# Mutating a helical minibinder against a Fur family regulator

The target was a bacterial transcriptional regulator of the Fur family, and the binder was a 67-residue miniprotein that met it with two helices.

Target sequence: MERNTKQRDAIRQVFEEIARPLGPNEVLEAGRTRHAKLGIATVYRTINSLVDSGWLVPVELPGEPPRYERAGSEHHHHFRCRTCTRVFEIHGCPGELKDLAPAGFRLESHEVVLYGLCARCAAD

Starting binder sequence: SPRKLLVKTLELILAITDKIVQRINRKIDKASKKDAKRLKRKLRRVERIQDRMGMRYMRTKVEIAKA

The two are predicted to dock like this:
Amino acid sequence: MERNTKQRDAIRQVFEEIARPLGPNEVLEAGRTRHAKLGIATVYRTINSLVDSGWLVPVELPGEPPRYERAGSEHHHHFRCRTCTRVFEIHGCPGELKDLAPAGFRLESHEVVLYGLCARCAAD
Amino acid sequence: SPRKLLVKTLELILAITDKIVQRINRKIDKASKKDAKRLKRKLRRVERIQDRMGMRYMRTKVEIAKA
């Protein structure tokens, strides 16, 4: 019980420090800087528990395994780097999305995912 | 449902393998350099199994939530 609390806190802190959607292996690597013996099974179980409690939400990109981010973030979209495969938050919406809908259609929601190279991979 | 049964099975596998990983790590802490190398190879094998099972677990949980 006490050991689970420390590992849960280490994982939560990863998501507080890294403001982007993270996969389980990214969480493991970052969490080991605080808790060297953190195991991948603990990461999977903790992420699922945090999703069940509403603290994390899954981020699903087509054809990719799920990533996770803090719940309660302001409305945002995502950028996926095709080289390093990291996913980043994009804040703000593209203007004029309703103008893309055919005449007479009512736009009710949208999801935007951008693909390309992040700043680091674009510099290489 | 088959997906809910799979999730429970994967949770059990992840819990059991986590205990195995902990046991192997304790043995590594006390092992000679030669024994530690052998144990680390076993550890990597168990961790690869956990990664595959964990990924399937997470995908199945997402599928159930969408249903």

The site included a helical stretch of the target from Ile40 to Asp52, along with nearby residues such as Asn25, Tyr68 and the loop residues Lys37, Glu60, Pro65 and Pro66. All structures and outcomes were computed rather than measured, with each effect judged by comparing predicted interfaces. Each round mutated the parent sequence, meaning the best binder up to that point, and only an improvement was carried forward.

## Round 1: G54I

Gly54, in the binder's second helix, only grazed the target's Tyr44. The predicted effect of G54I on binding was unfavorable. The variant could not be placed on the target with confidence. Glycine has no side chain, so a branched isoleucine may have kept the helix from lying close to the tyrosine.

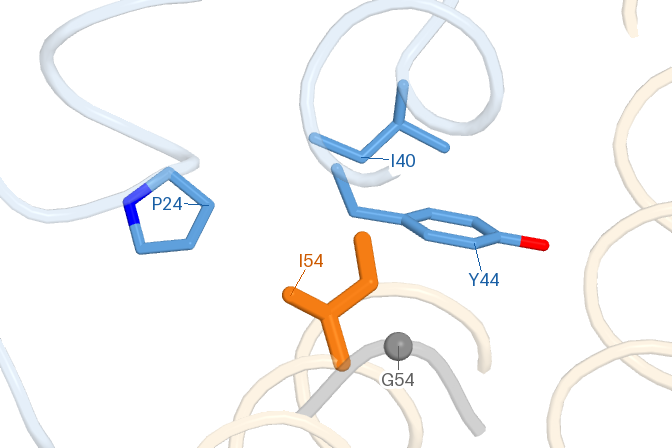
G54I near target Pro24, Ile40 and Tyr44, with the old residue in gray, the new side chain in orange and the target's residues in blue. These views use one predicted model apiece and draw its polar contacts as dashes; the discussion ignores those that don't recur across predictions.

## Round 2: D18K

Asp18, in the binder's first helix, rested against target Ala41 and hydrogen-bonded to Thr42. The modeled interaction suffered with D18K, and no reliable pose emerged. Lysine reverses the charge, which probably suits this region poorly, given the target's nearby Arg45.

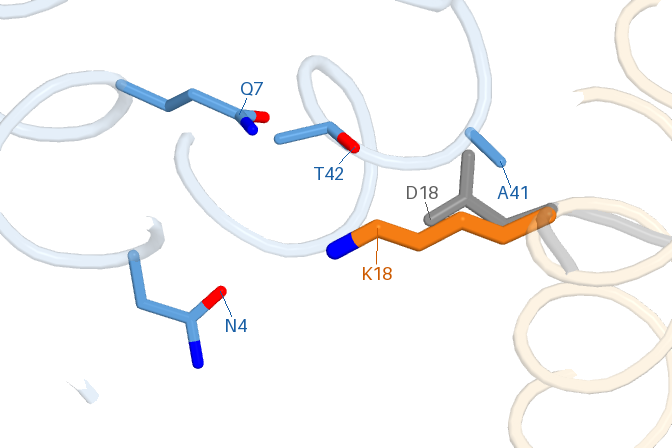
D18K laid onto the parent's pose, with target Asn4, Gln7, Ala41 and Thr42.

## Round 3: E11A

The binder's Glu11, also in the first helix, brushed target Arg45 and Asn48. Against the parent sequence, E11A tied on predicted affinity. Alanine made no lasting contact, and the lack of a penalty suggested that glutamate had contributed little, despite having an opposite charge nearby.

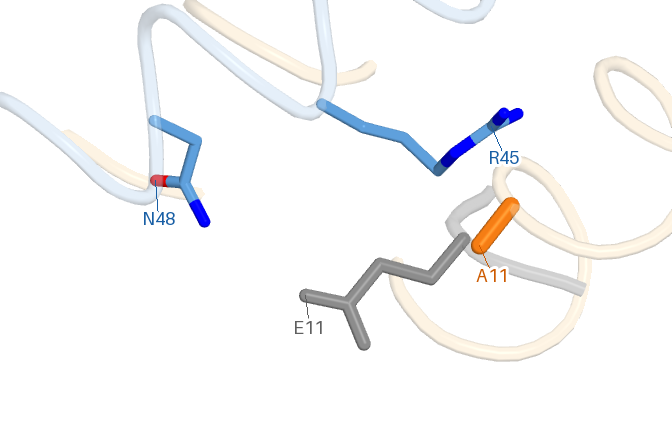
E11A beside target Arg45 and Asn48.

## Round 4: L14I

Leu14 of the first helix packed against the target's Ala41. The computed verdict on L14I was an equivalent binder. Isoleucine covered the same alanine, so this small nonpolar patch appeared to accept either branching pattern.

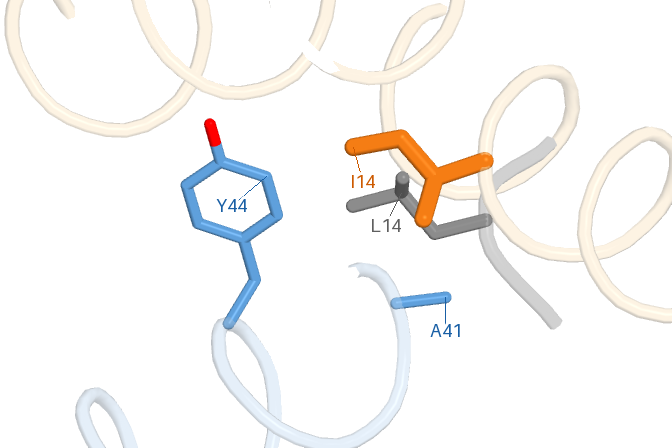
L14I with target Ala41 and Tyr44.

## Round 5: D51Y

Asp51, in the second helix, formed hydrogen bonds with the target's Asn25 and Tyr44. Modeling suggested that the binder retained its affinity upon D51Y. The new tyrosine gave up those bonds and lay against target Asn25, where ring packing may have offset the loss.

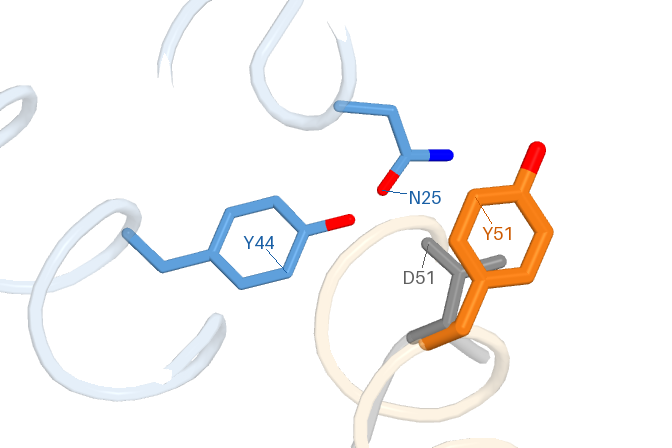
D51Y next to target Asn25 and Tyr44.

## Round 6: D18E

D18E lengthened the binder's acidic side chain that met target Ala41 and Thr42. Predicted binding moved neither up nor down to any clear degree. Glutamate kept both the packing and the hydrogen bond, which probably explains the tie. Elsewhere, binder Arg59 gained a hydrogen bond to the backbone of target Glu64, without evident benefit.

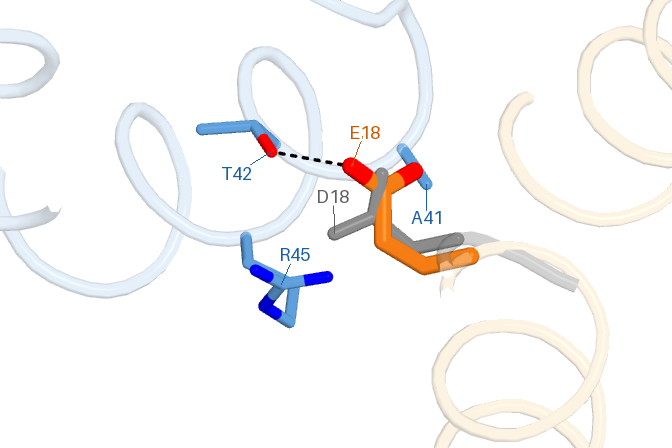
D18E with target Ala41, Thr42 and Arg45.

## Round 7: Q50H

Gln50, in the second helix, made only glancing contact with target Ile40, Ala41 and Tyr44. Q50H had an unfavorable effect on computed binding. The variant's position was uncertain, leaving no contacts to explain the result. Possibly a rigid ring could not fit where a flexible glutamine had.

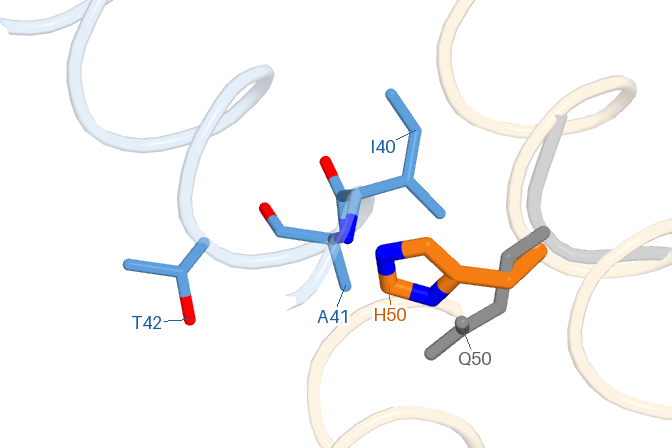
Q50H superimposed on the parent's pose, near target Ile40, Ala41 and Thr42.

## Round 8: D18H

D18H put an imidazole ring in place of the binder carboxylate that bonded to target Thr42, beside Ala41. The predicted interaction weakened, and the model found no convincing arrangement of the complex. Like lysine, histidine is larger than aspartate and lacks its negative charge, a combination this position seemed to tolerate poorly.

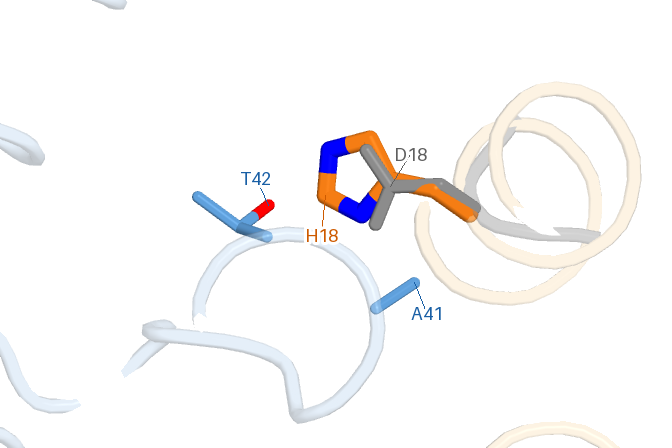
D18H laid onto the parent's pose, beside target Ala41 and Thr42.

## Round 9: D18S

D18S replaced the same aspartate, the partner of target Ala41 and Thr42, with a small neutral residue. The variant drew level with the parent sequence on predicted affinity.

The pose shifted, however, and Ser18 lay against target Ile40. Binder Tyr57 lost its hydrogen bond and packing with target Asn48, and binder Lys61 lost its salt bridge to target Asp52. An acid was apparently not essential at position 18, although a tie can conceal a different way of sitting on the target.

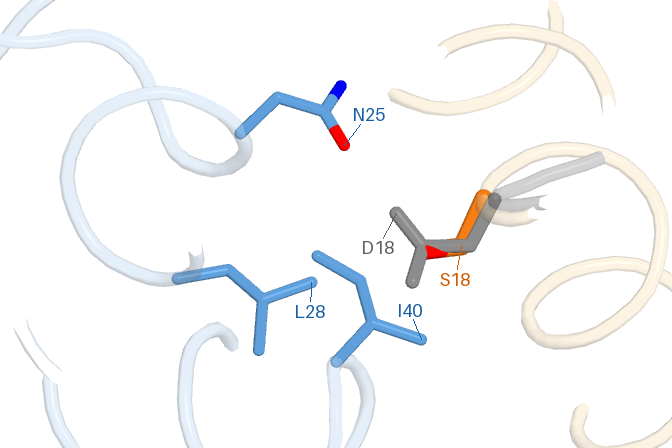
D18S with the parent laid onto the new pose, near target Asn25, Leu28 and Ile40.

## Round 10: L14K

L14K introduced a charge where the binder's leucine had covered target Ala41. The prediction was an impaired binder, with no dependable pose. Since isoleucine had been tolerated, the likely problem was a positive charge on a nonpolar patch close to target Arg45.

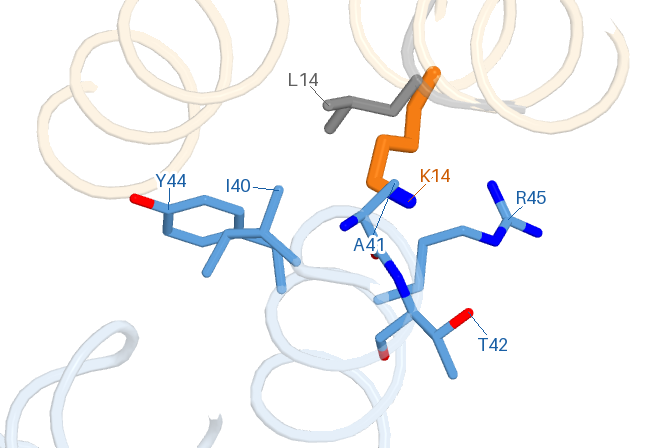
L14K superimposed on the parent's pose, with target Ile40, Ala41, Thr42, Tyr44 and Arg45.

## Round 11: G54T

G54T gave a modest polar side chain to the binder glycine that skimmed target Tyr44. Modeling suggested that the binder lost affinity, and its placement became uncertain. Polar threonine and nonpolar isoleucine had now both fared poorly, pointing to size or branching more than polarity.

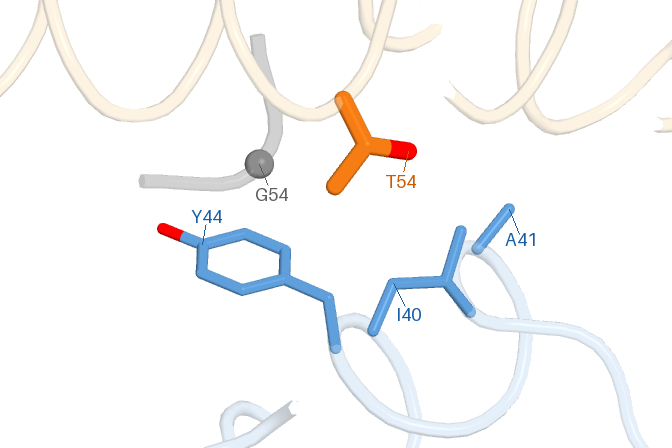
G54T near target Ile40, Ala41 and Tyr44.

## Round 12: Y57F

Tyr57, in the second helix, packed against target Asn48 and hydrogen-bonded to it. With Y57F, which removed the hydroxyl group, predicted binding moved upward, and the variant became the parent sequence.

Phe57 kept the packing, while binder Lys61 switched from packing against Asn48 to hydrogen-bonding with it. The ring was apparently the useful part of the tyrosine, and removing the hydroxyl may have freed the asparagine for another partner.

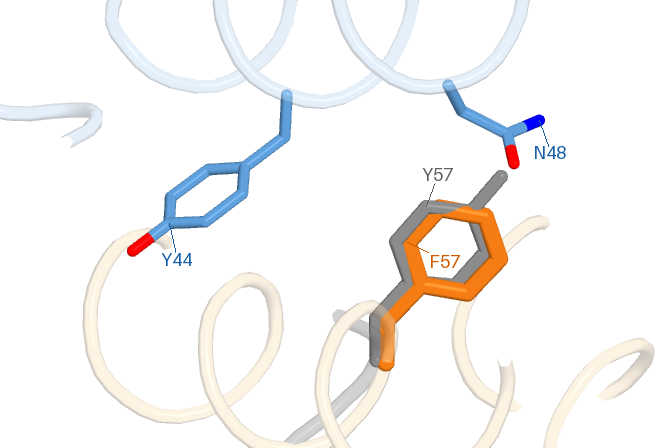
Y57F beside target Tyr44 and Asn48.

## Round 13: M55F

In the new parent, Met55 of the second helix lay against target Pro65 and made a backbone hydrogen bond with target Tyr44. The modeled effect of M55F on binding was unfavorable.

Phe55 met target Pro66 instead, and the pose shifted. Binder Leu14 and Phe57 gained packing against Tyr44, and binder Asp18 traded a salt bridge with target Arg45 for one with Arg32. Binder Asp29 lost its salt bridge to target Lys37, and binder Asp51 its backbone hydrogen bond with Tyr44. The stiff ring may have pushed the binder into a poorer overall fit.

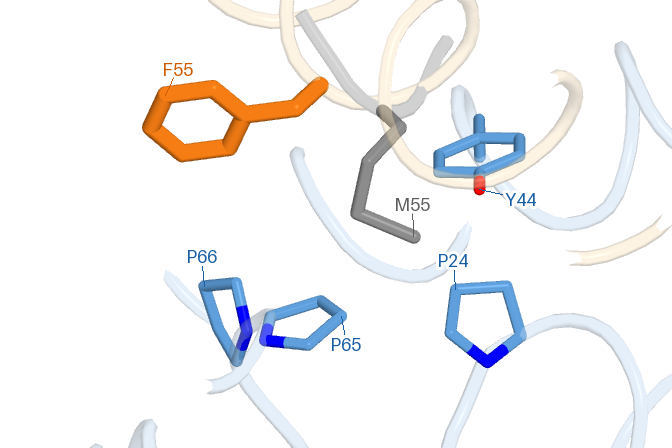
M55F with target Pro24, Tyr44, Pro65 and Pro66.

## Round 14: G54M

G54M placed a long, unbranched side chain where the binder's glycine had lightly touched target Tyr44. The predicted interaction suffered severely, and no trustworthy pose was found. Methionine is flexible and generally favors helices, so lack of room was the simplest inference covering all three substitutions here.

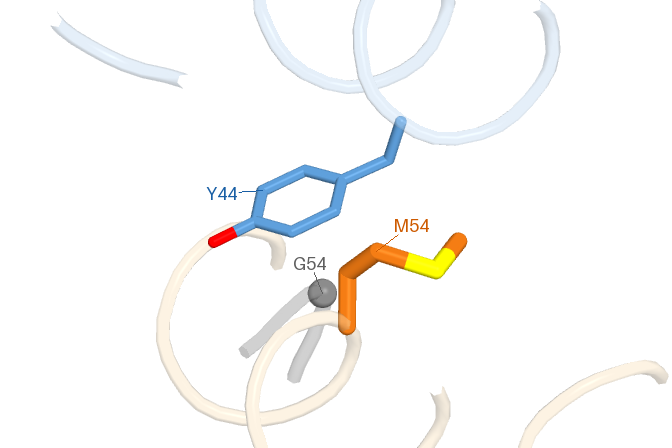
G54M next to target Tyr44.

## Round 15: E11D

In the parent sequence, the binder's Glu11 had no persistent contact with the target. E11D, which shortened it by one methylene group, won on predicted affinity by a wide margin and was carried forward alongside Y57F.

Asp11 formed a salt bridge with target Arg45, while binder Asp18 gave up its own bridge to that arginine. Binder Ala15 gained packing against Arg45, as did binder Lys61 against target Asn48. Because alanine had matched glutamate, charge alone seemed insufficient. The shorter acid probably held its carboxylate where the arginine could use it.

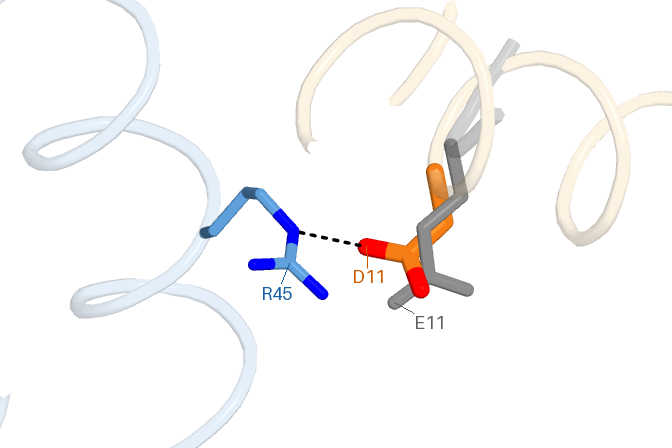
E11D beside target Arg45.

## Round 16: M58I

Met58, in the second helix, nestled against target Tyr44, Asn48 and Tyr68. The computed verdict on M58I was an improved binder, and the mutation joined the parent sequence.

Ile58 kept both tyrosines, left Asn48 and reached target Pro24 and Pro66. Binder Phe57 gained contact with Tyr44, although binder Ala15 lost its contact with target Arg45. A compact, branched hydrocarbon probably fitted this cluster of rings better than methionine did.

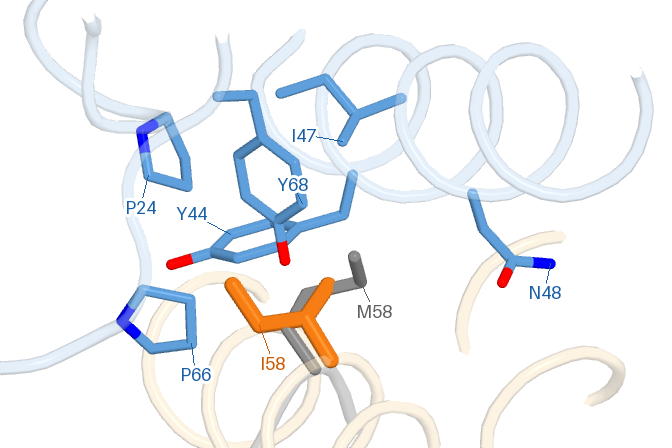
M58I among target Pro24, Tyr44, Ile47, Asn48, Pro66 and Tyr68.

## Round 17: M55Q

The binder's Met55 now rested against target Tyr44 and Pro65. Modeling suggested that affinity was about unchanged upon M55Q, so methionine stayed. Gln55 packed against Tyr44 and hydrogen-bonded to it, but no longer lay against Pro65. Unlike phenylalanine, glutamine resembles methionine in length and flexibility, which may have allowed an even trade.

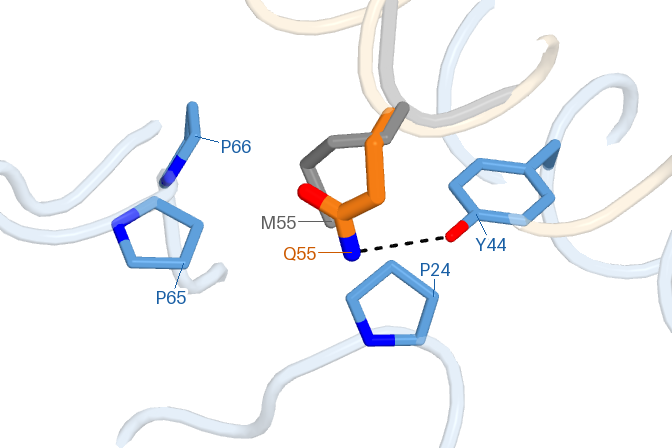
M55Q with target Pro24, Tyr44, Pro65 and Pro66.

## What this target wants from a binder

The best design combined E11D, Y57F and M58I. It ranked far above the starting binder, and its interface was predicted with confidence.

Final binder sequence: SPRKLLVKTLDLILAITDKIVQRINRKIDKASKKDAKRLKRKLRRVERIQDRMGMRFIRTKVEIAKA

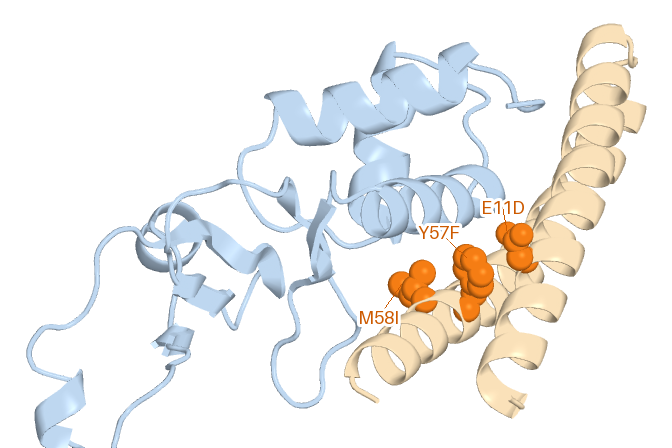
The whole final complex, with the target in pale blue, the binder in pale orange and the side chains that differ from the start as orange spheres.

On the binder's first helix, the predictions favored a short acid at position 11, paired with target Arg45, which brought the largest gain. Position 14 suited an aliphatic residue over target Ala41. At position 18, either acid preserved the hydrogen bond to target Thr42, while serine was tolerated with a shifted pose.

On the second helix, the predictions favored close packing around target Tyr44: glycine at position 54, phenylalanine at 57 and isoleucine at 58, with a flexible methionine or glutamine at 55. Binder Asp51 hydrogen-bonded to target Asn25 and Tyr44, though tyrosine served about as well.

Salt bridges surrounded this core in the final model, joining binder Asp18, Asp29, Glu47, Lys61 and Lys66 to target Arg3, Lys37, Arg32, Asp52 and Glu60, respectively. Their individual contributions were not isolated.

The predictions argued against lysine at binder position 14, lysine or histidine at 18, histidine at 50 and phenylalanine at 55. Above all, they favored leaving position 54 as glycine, since every side chain tried there lowered predicted binding.